# Tuning a helical minibinder against ribosomal protein uL22

A loop proline, with side chains from all three binder helices gathered around it, marks this site on large ribosomal subunit protein uL22 from a Planctomycetota bacterium.

Target sequence: MEFRAIHRYAHISASKARPAADLIRGQDANSALLLLRGHPSRGAAFFRKVLESAIANAGQNEAVDVNTLRVADARVDGGPLVHGRQRFRSGTMGRAMPIRRRTAHLAVVLAEGGAPEPGKEKGK

Starting 90-residue minibinder: SYDGELEFMREQLQVVREYIETLPFSEEQKKKLFEVLDRLKEAYEEDVEAEKEQGILSEEEDEAYQKRIQELQQEYMQLMAKFQEENKNQ

This is the structural model for those sequences.
Amino acid sequence: MEFRAIHRYAHISASKARPAADLIRGQDANSALLLLRGHPSRGAAFFRKVLESAIANAGQNEAVDVNTLRVADARVDGGPLVHGRQRFRSGTMGRAMPIRRRTAHLAVVLAEGGAPEPGKEKGK
Amino acid sequence: SYDGELEFMREQLQVVREYIETLPFSEEQKKKLFEVLDRLKEAYEEDVEAEKEQGILSEEEDEAYQKRIQELQQEYMQLMAKFQEENKNQ
């Protein structure tokens, strides 16, 4: 059995989110939570929320012991550009030039303990 | 929103502080980590406040804020790794 959560259109670039995904992929869910809780970054904040949601989704099933869950996959997909903070570009003589910000879609897949770790290959 | 982004990051820094309190580190080790987290909080607050008040940051200003945040994150991770190594022999 697998349990999922997705945060679409997160206001973070894929490159900034990917280290947090890599940190938790393959870890048991409780260890993954601790790793994210100890990391002072925006990527860790986003993935902590997604992981907590995936655990909560699994916990709705009374037959599931959430303490046996593993992070079978953690994915970061690029999302659309959105308007971000306005910034002056170098050499623009001080005019405001809106810089579009990247977004990302962040996904966590949890599987029950004792399952192989096939998510590493599926996530790639 | 600017206020939502700041609150989001404040929540994460509080989560990190609570995590540090559970670690088998000395009070001096925890204090050093908390000092870096306080500087990180301040750096995020300065970044958000500057954009909120000005409405526009130059590319140089934004890069300076992001560089400061990255440096503090690196300092935190280096201290965490150092203290974890120091405590393995206990």

That proline is the target's Pro40, and the binder's first helix runs past it and the basic helices on either side. All structures and binding effects here are computed, not measured, and may be mistaken. Each step mutates the best design so far, called the template.

## Step 1: V16Y

The binder's Val16, in helix 1, rests against target Gly38 and Pro40. Carrying V16Y, the binder is predicted to bind far worse than the template. No reliable pose emerges; a tyrosine ring is probably too large to sit so near the target backbone.

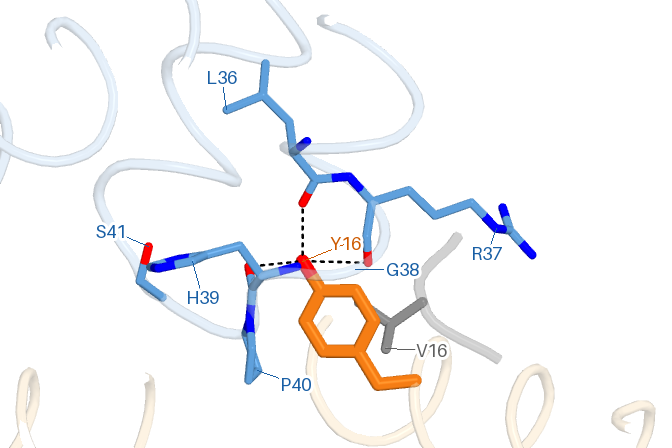
V16Y beside target Leu36 through Ser41, with the old side chain gray, the new one orange and target residues blue. Here and below, any dashes link polar atoms that lie close in one sampled model; a bond that most other predictions lack is treated as absent in the text.

## Step 2: Q12L

Gln12, in binder helix 1, hydrogen-bonds to target Arg48 and the backbone of Leu36 and His39, and touches Ala45. The Q12L variant is expected to associate much less readily than the template. Leucine meets target Pro40 and Ala45 but cannot make those hydrogen bonds, likely leaving polar groups covered and unpartnered.

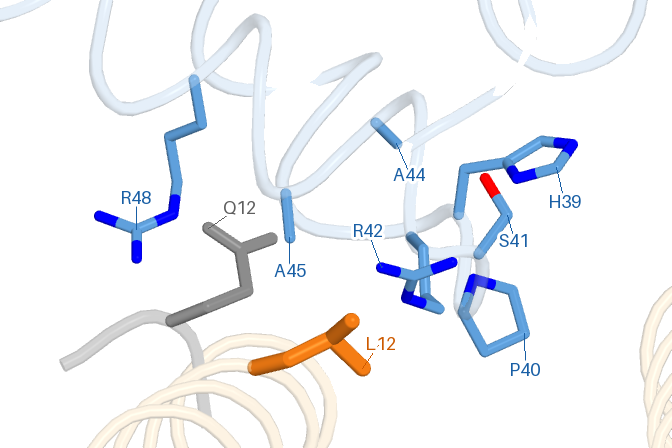
Q12L among target His39, Pro40, Ala45 and Arg48.

## Step 3: E51L

The binder's Glu51, in helix 2, has no lasting contact with the target. There is reason to expect that E51L strengthens binding, and this design becomes the template. Leucine finds no steady partner either, so the contacts do not explain the gain.

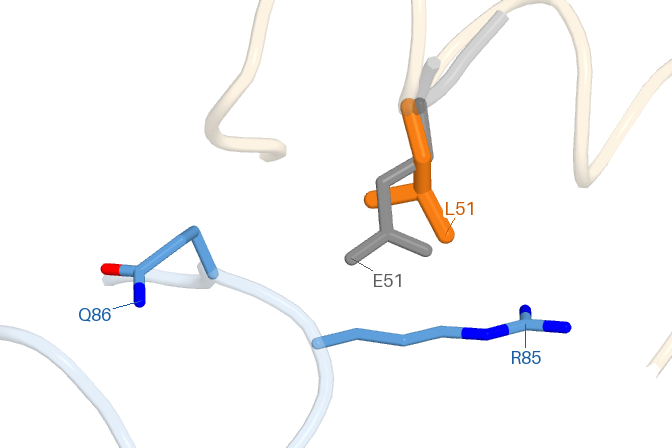
E51L near target Arg85 and Gln86.

## Step 4: L51S

L51S swaps that unpartnered binder leucine for a small polar residue. The predicted grip stays about as it was, and the template keeps leucine. Serine only grazes target Arg85, while a salt bridge from binder Glu11 to target Arg48 disappears. A hydrophobic side chain seems unnecessary here.

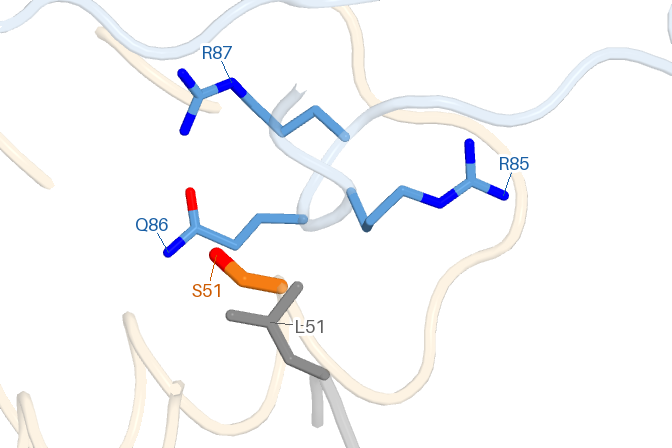
L51S near target Arg85, Gln86 and Arg87.

## Step 5: Q12F

Q12F puts an aromatic ring where the binder's glutamine bonds to the target backbone and Arg48. With this mutation, computed binding is severely impaired. The complex cannot be modelled with confidence, but phenylalanine shares leucine's inability to supply those bonds and adds bulk.

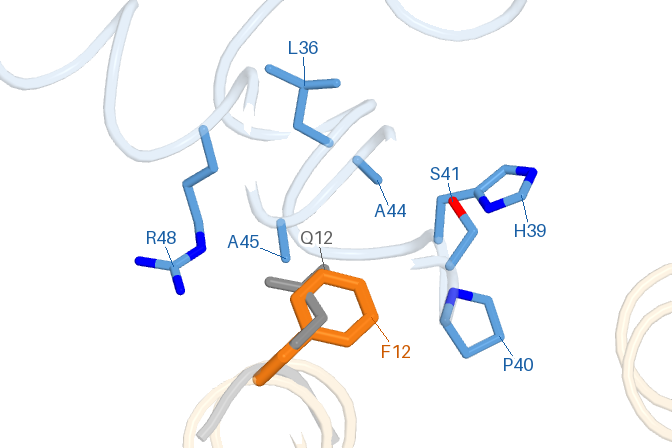
Q12F laid onto the earlier design's pose, with target Leu36, His39, Ala45 and Arg48.

## Step 6: L13A

Leu13, in binder helix 1, leans on target Pro40. The L13A variant is predicted to associate far less readily than the template. Alanine falls short of the proline, and binder Met9 and Val16 lose touch with target Ser41 and Gly38, respectively. A new salt bridge from binder Asp47 to target Arg101 apparently cannot replace the hydrophobic cover over the loop.

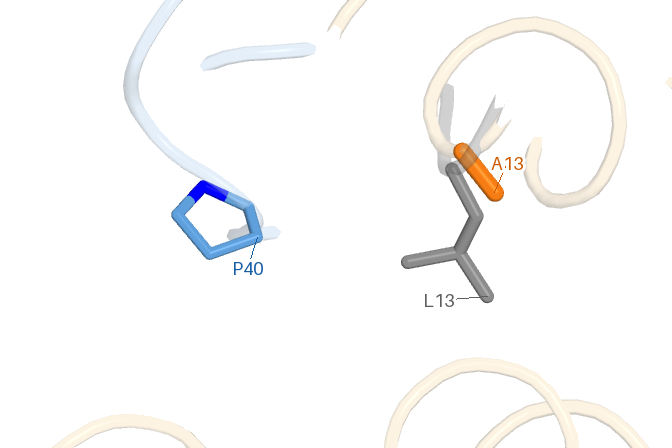
L13A beside target Pro40.

## Step 7: Q12H

The template still has Gln12, bonded to target Arg48 and the Leu36 and His39 backbone. Q12H can be expected to make binding stronger, and it is carried forward alongside E51L.

Histidine keeps the bonds to target His39 and Arg48, gives up the one to Leu36, and fits against Pro40, Ala44 and Ala45. Its compact ring probably helps by combining packing surface with hydrogen-bonding nitrogens. The gain comes despite losses nearby, including binder Glu11's salt bridge to target Lys49.

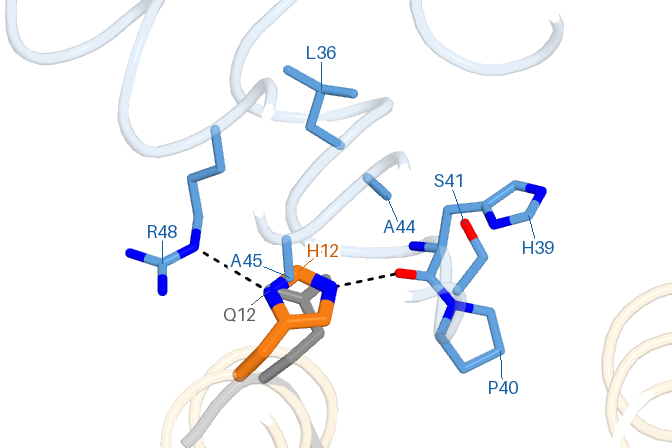
Q12H among target His39, Pro40, Ala44, Ala45 and Arg48.

## Step 8: H12F, D62G and Y76I

The binder is altered by H12F at the new histidine, and by D62G and Y76I in helix 3. Its Asp62 has no stable partner, whereas Tyr76 bonds to the target's Gly38 backbone and covers Pro40. The modelled grip is greatly loosened, with no dependable pose. Phenylalanine is suspect after step 5, but a helix-weakening glycine and the lost tyrosine could also contribute.

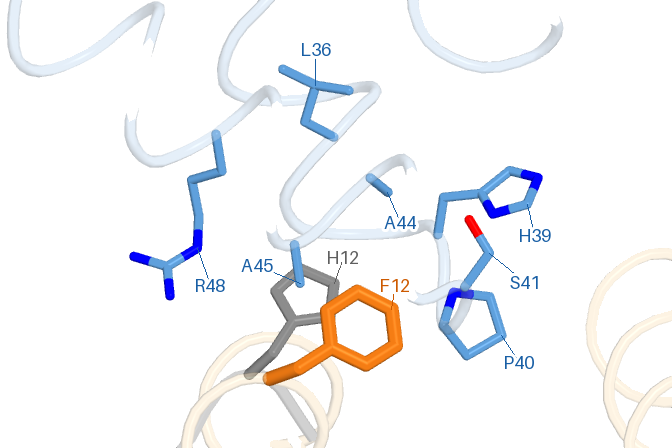
H12F laid onto the earlier design's pose, with target His39, Pro40 and Arg48.

## Step 9: V16S

The binder's Val16 now only brushes target Arg37 through Pro40. Carrying V16S, the binder is predicted to bind less well than the template, even though serine hydrogen-bonds to the target's Arg37 backbone. Together with V16Y, this suggests a snug spot where modest nonpolar bulk is worth more than an added polar bond.

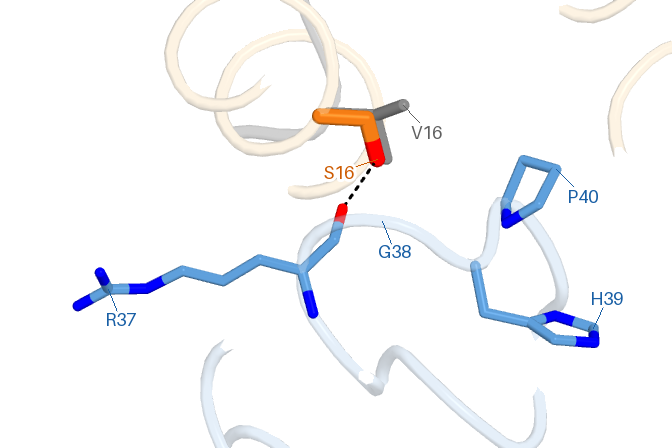
V16S beside target Arg37, Gly38, His39 and Pro40.

## Step 10: H12Q, I56V and M77N

H12Q restores the binder's glutamine beside the target loop. I56V shortens a helix 2 residue touching target Ala96, and M77N replaces a helix 3 residue lying against target His39. This variant is computed to associate much less readily.

Glutamine recovers its original bonds, valine meets target Arg87 and Phe88, and asparagine loses hold of His39. Step 7 suggests that removing histidine costs something, but the shares of the other mutations cannot be separated.

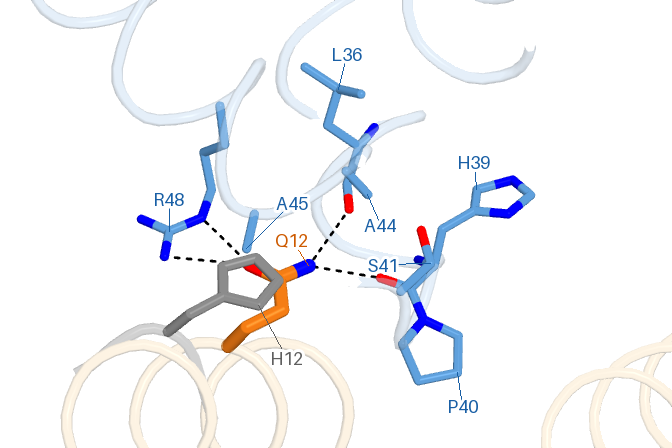
H12Q among target Leu36, His39, Ala45 and Arg48.

## Step 11: H12Y

The template's His12 links the target's His39 backbone with Arg48. There is reason to expect far weaker binding from H12Y. Tyrosine bonds to the backbone of target Leu36 and His39 but merely rests against Arg48, and binder Tyr76 loses its bond to target Gly38. The longer side chain plausibly disturbs the fit around the loop.

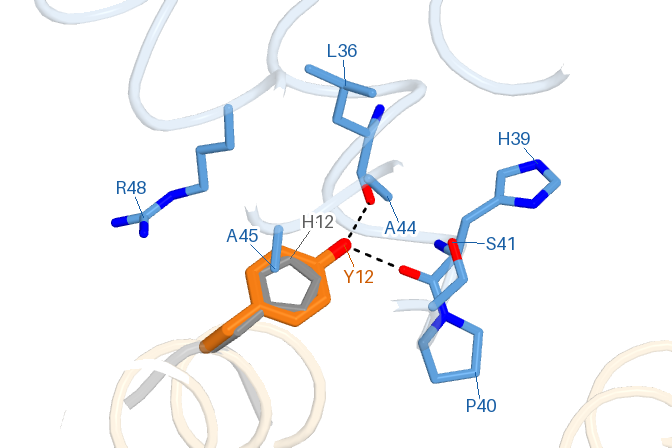
H12Y among target Leu36, His39, Ala44, Ala45 and Arg48.

## Step 12: F8M, H12F and D47Q

F8M replaces a binder helix 1 ring that lies across target Ala45, Phe46 and Lys49. H12F removes the loop-binding histidine, and D47Q changes a helix 2 residue with no steady partner. The predicted grip is much looser, and no trustworthy pose results. Every variant with Phe12 behaves this way, so little can be concluded about F8M or D47Q.

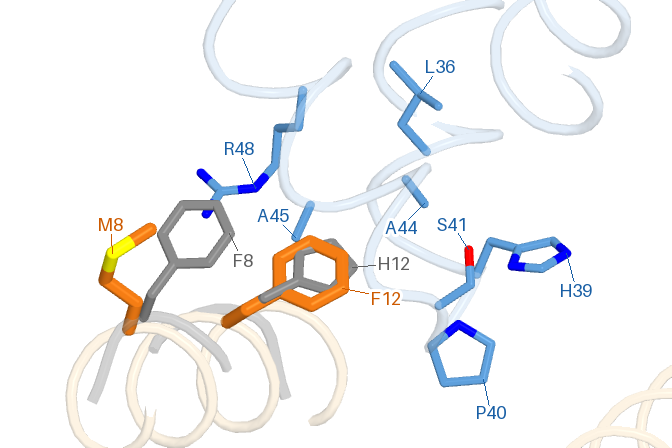
H12F and F8M laid onto the earlier design's pose, with target His39, Ala45 and Arg48.

## Step 13: E59F

Glu59, in binder helix 3, makes no persistent target contact. With E59F, predicted binding is essentially unchanged, and the template stays. Some contacts rearrange elsewhere, but phenylalanine itself engages nothing, which probably explains the indifference.

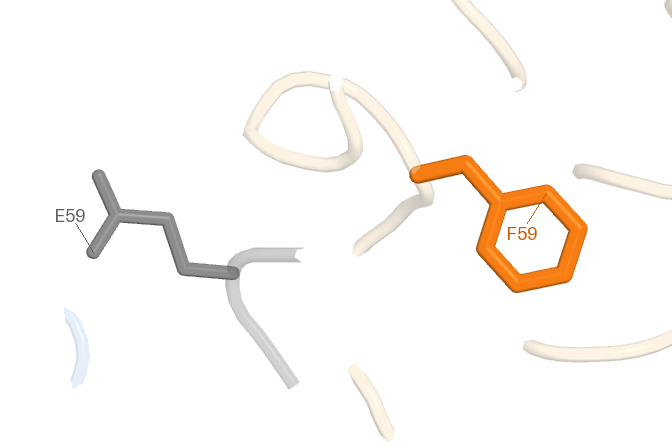
E59F with the old binder laid onto the new pose and no target residue close enough to draw.

## Step 14: M9N, L51E and D62L

The binder's Met9, in helix 1, lies against target Arg42. Its Leu51 skims target Arg85, and its Asp62 has no regular partner. The variant with M9N, L51E and D62L is predicted to associate more readily, and it becomes the template.

Asparagine adds a hydrogen bond to target Arg42, the restored glutamate forms a salt bridge with target Arg101, and leucine remains unengaged. Binder Tyr44 also bonds to the target's Pro40 backbone, and binder Gln54 reaches target Ile99. Better polar pairing with the arginines is a plausible cause, though no mutation can be credited alone, particularly as removing Glu51 helps in step 3.

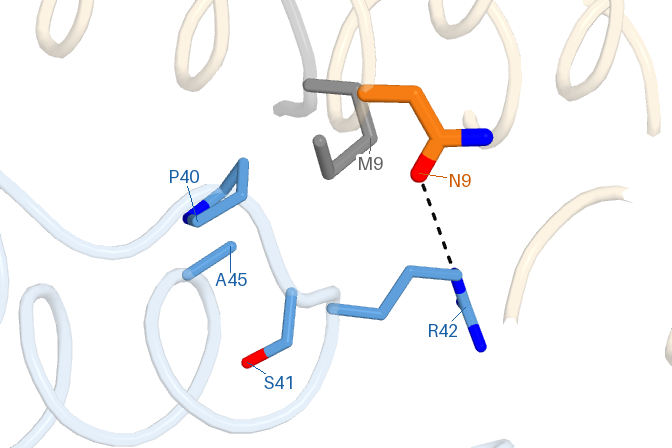
M9N beside target Pro40, Ser41, Arg42 and Ala45.

## Step 15: Y19Q

Tyr19, in binder helix 1, covers target Arg37 and Gly38. Y19Q is expected to weaken binding. Glutamine still touches Arg37 and bonds to the target's Leu34 backbone, but the Gly38 contact goes, as does binder Tyr76's bond to that glycine. A broad ring likely suits the flat surface that glycine leaves exposed.

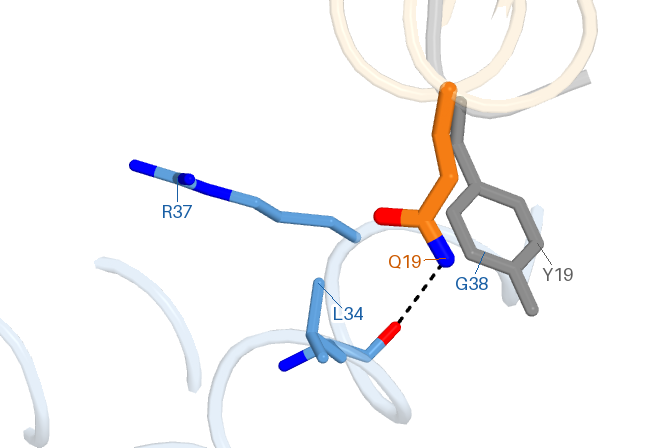
Y19Q beside target Leu34, Arg37 and Gly38.

## Step 16: Y76W

Y76W enlarges the binder's helix 3 ring that bonds to the target's Gly38 backbone and sits against Pro40. The computed grip loosens, so tyrosine stays. Tryptophan keeps both interactions, but the pose shifts: binder His12, Gln54 and Met77 part from target Pro40, Ile99 and His39, respectively. Although binder Val16 and Leu37 now reach the proline, making room for the larger ring seems to cost more than it returns.

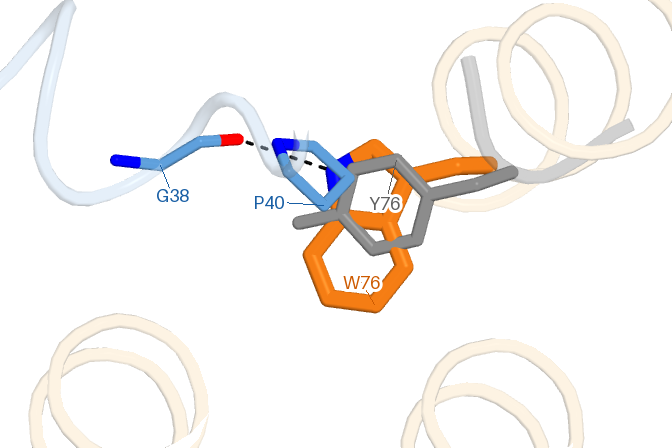
Y76W beside target Gly38 and Pro40.

## The design with M9N, Q12H and D62L

The best design overall comes from step 14. It has a confidently modelled interface and is predicted to bind far better than the start. Position 51 is back to glutamate, leaving M9N, Q12H and D62L as the net mutations.

Final sequence: SYDGELEFNREHLQVVREYIETLPFSEEQKKKLFEVLDRLKEAYEEDVEAEKEQGILSEEELEAYQKRIQELQQEYMQLMAKFQEENKNQ

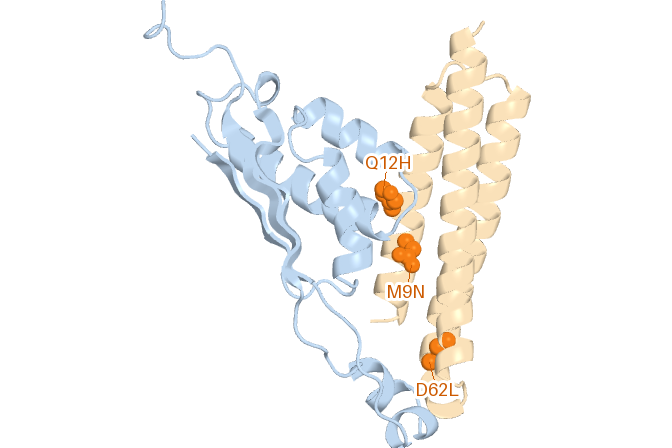
The whole final complex, with the target pale blue, the binder pale orange and side chains that differ from the start as orange spheres.

## What this target wants

The predictions favor a close fit around target Gly38, His39 and Pro40. Binder position 12 needs a compact side chain that hydrogen-bonds to both the loop backbone and target Arg48. Histidine does best and glutamine comes next, while leucine, phenylalanine and tyrosine fare far worse.

Around that anchor, the models prefer the binder's Leu13 against the proline, a small nonpolar Val16, and Tyr19 and Tyr76 at the glycine. Farther out, the favored binder meets the basic surface with polar partners: Glu5 and Asn9 for target Arg42, Glu11 for target Arg48 and Lys49, and Glu51 for target Arg101. The individual worth of these pairings is not established, and binder positions 51 and 59 tolerate quite different side chains.

The predictions argue against enlarging binder positions 16 or 76, trimming Leu13, or trading the packing at 16 or 19 for an extra hydrogen bond.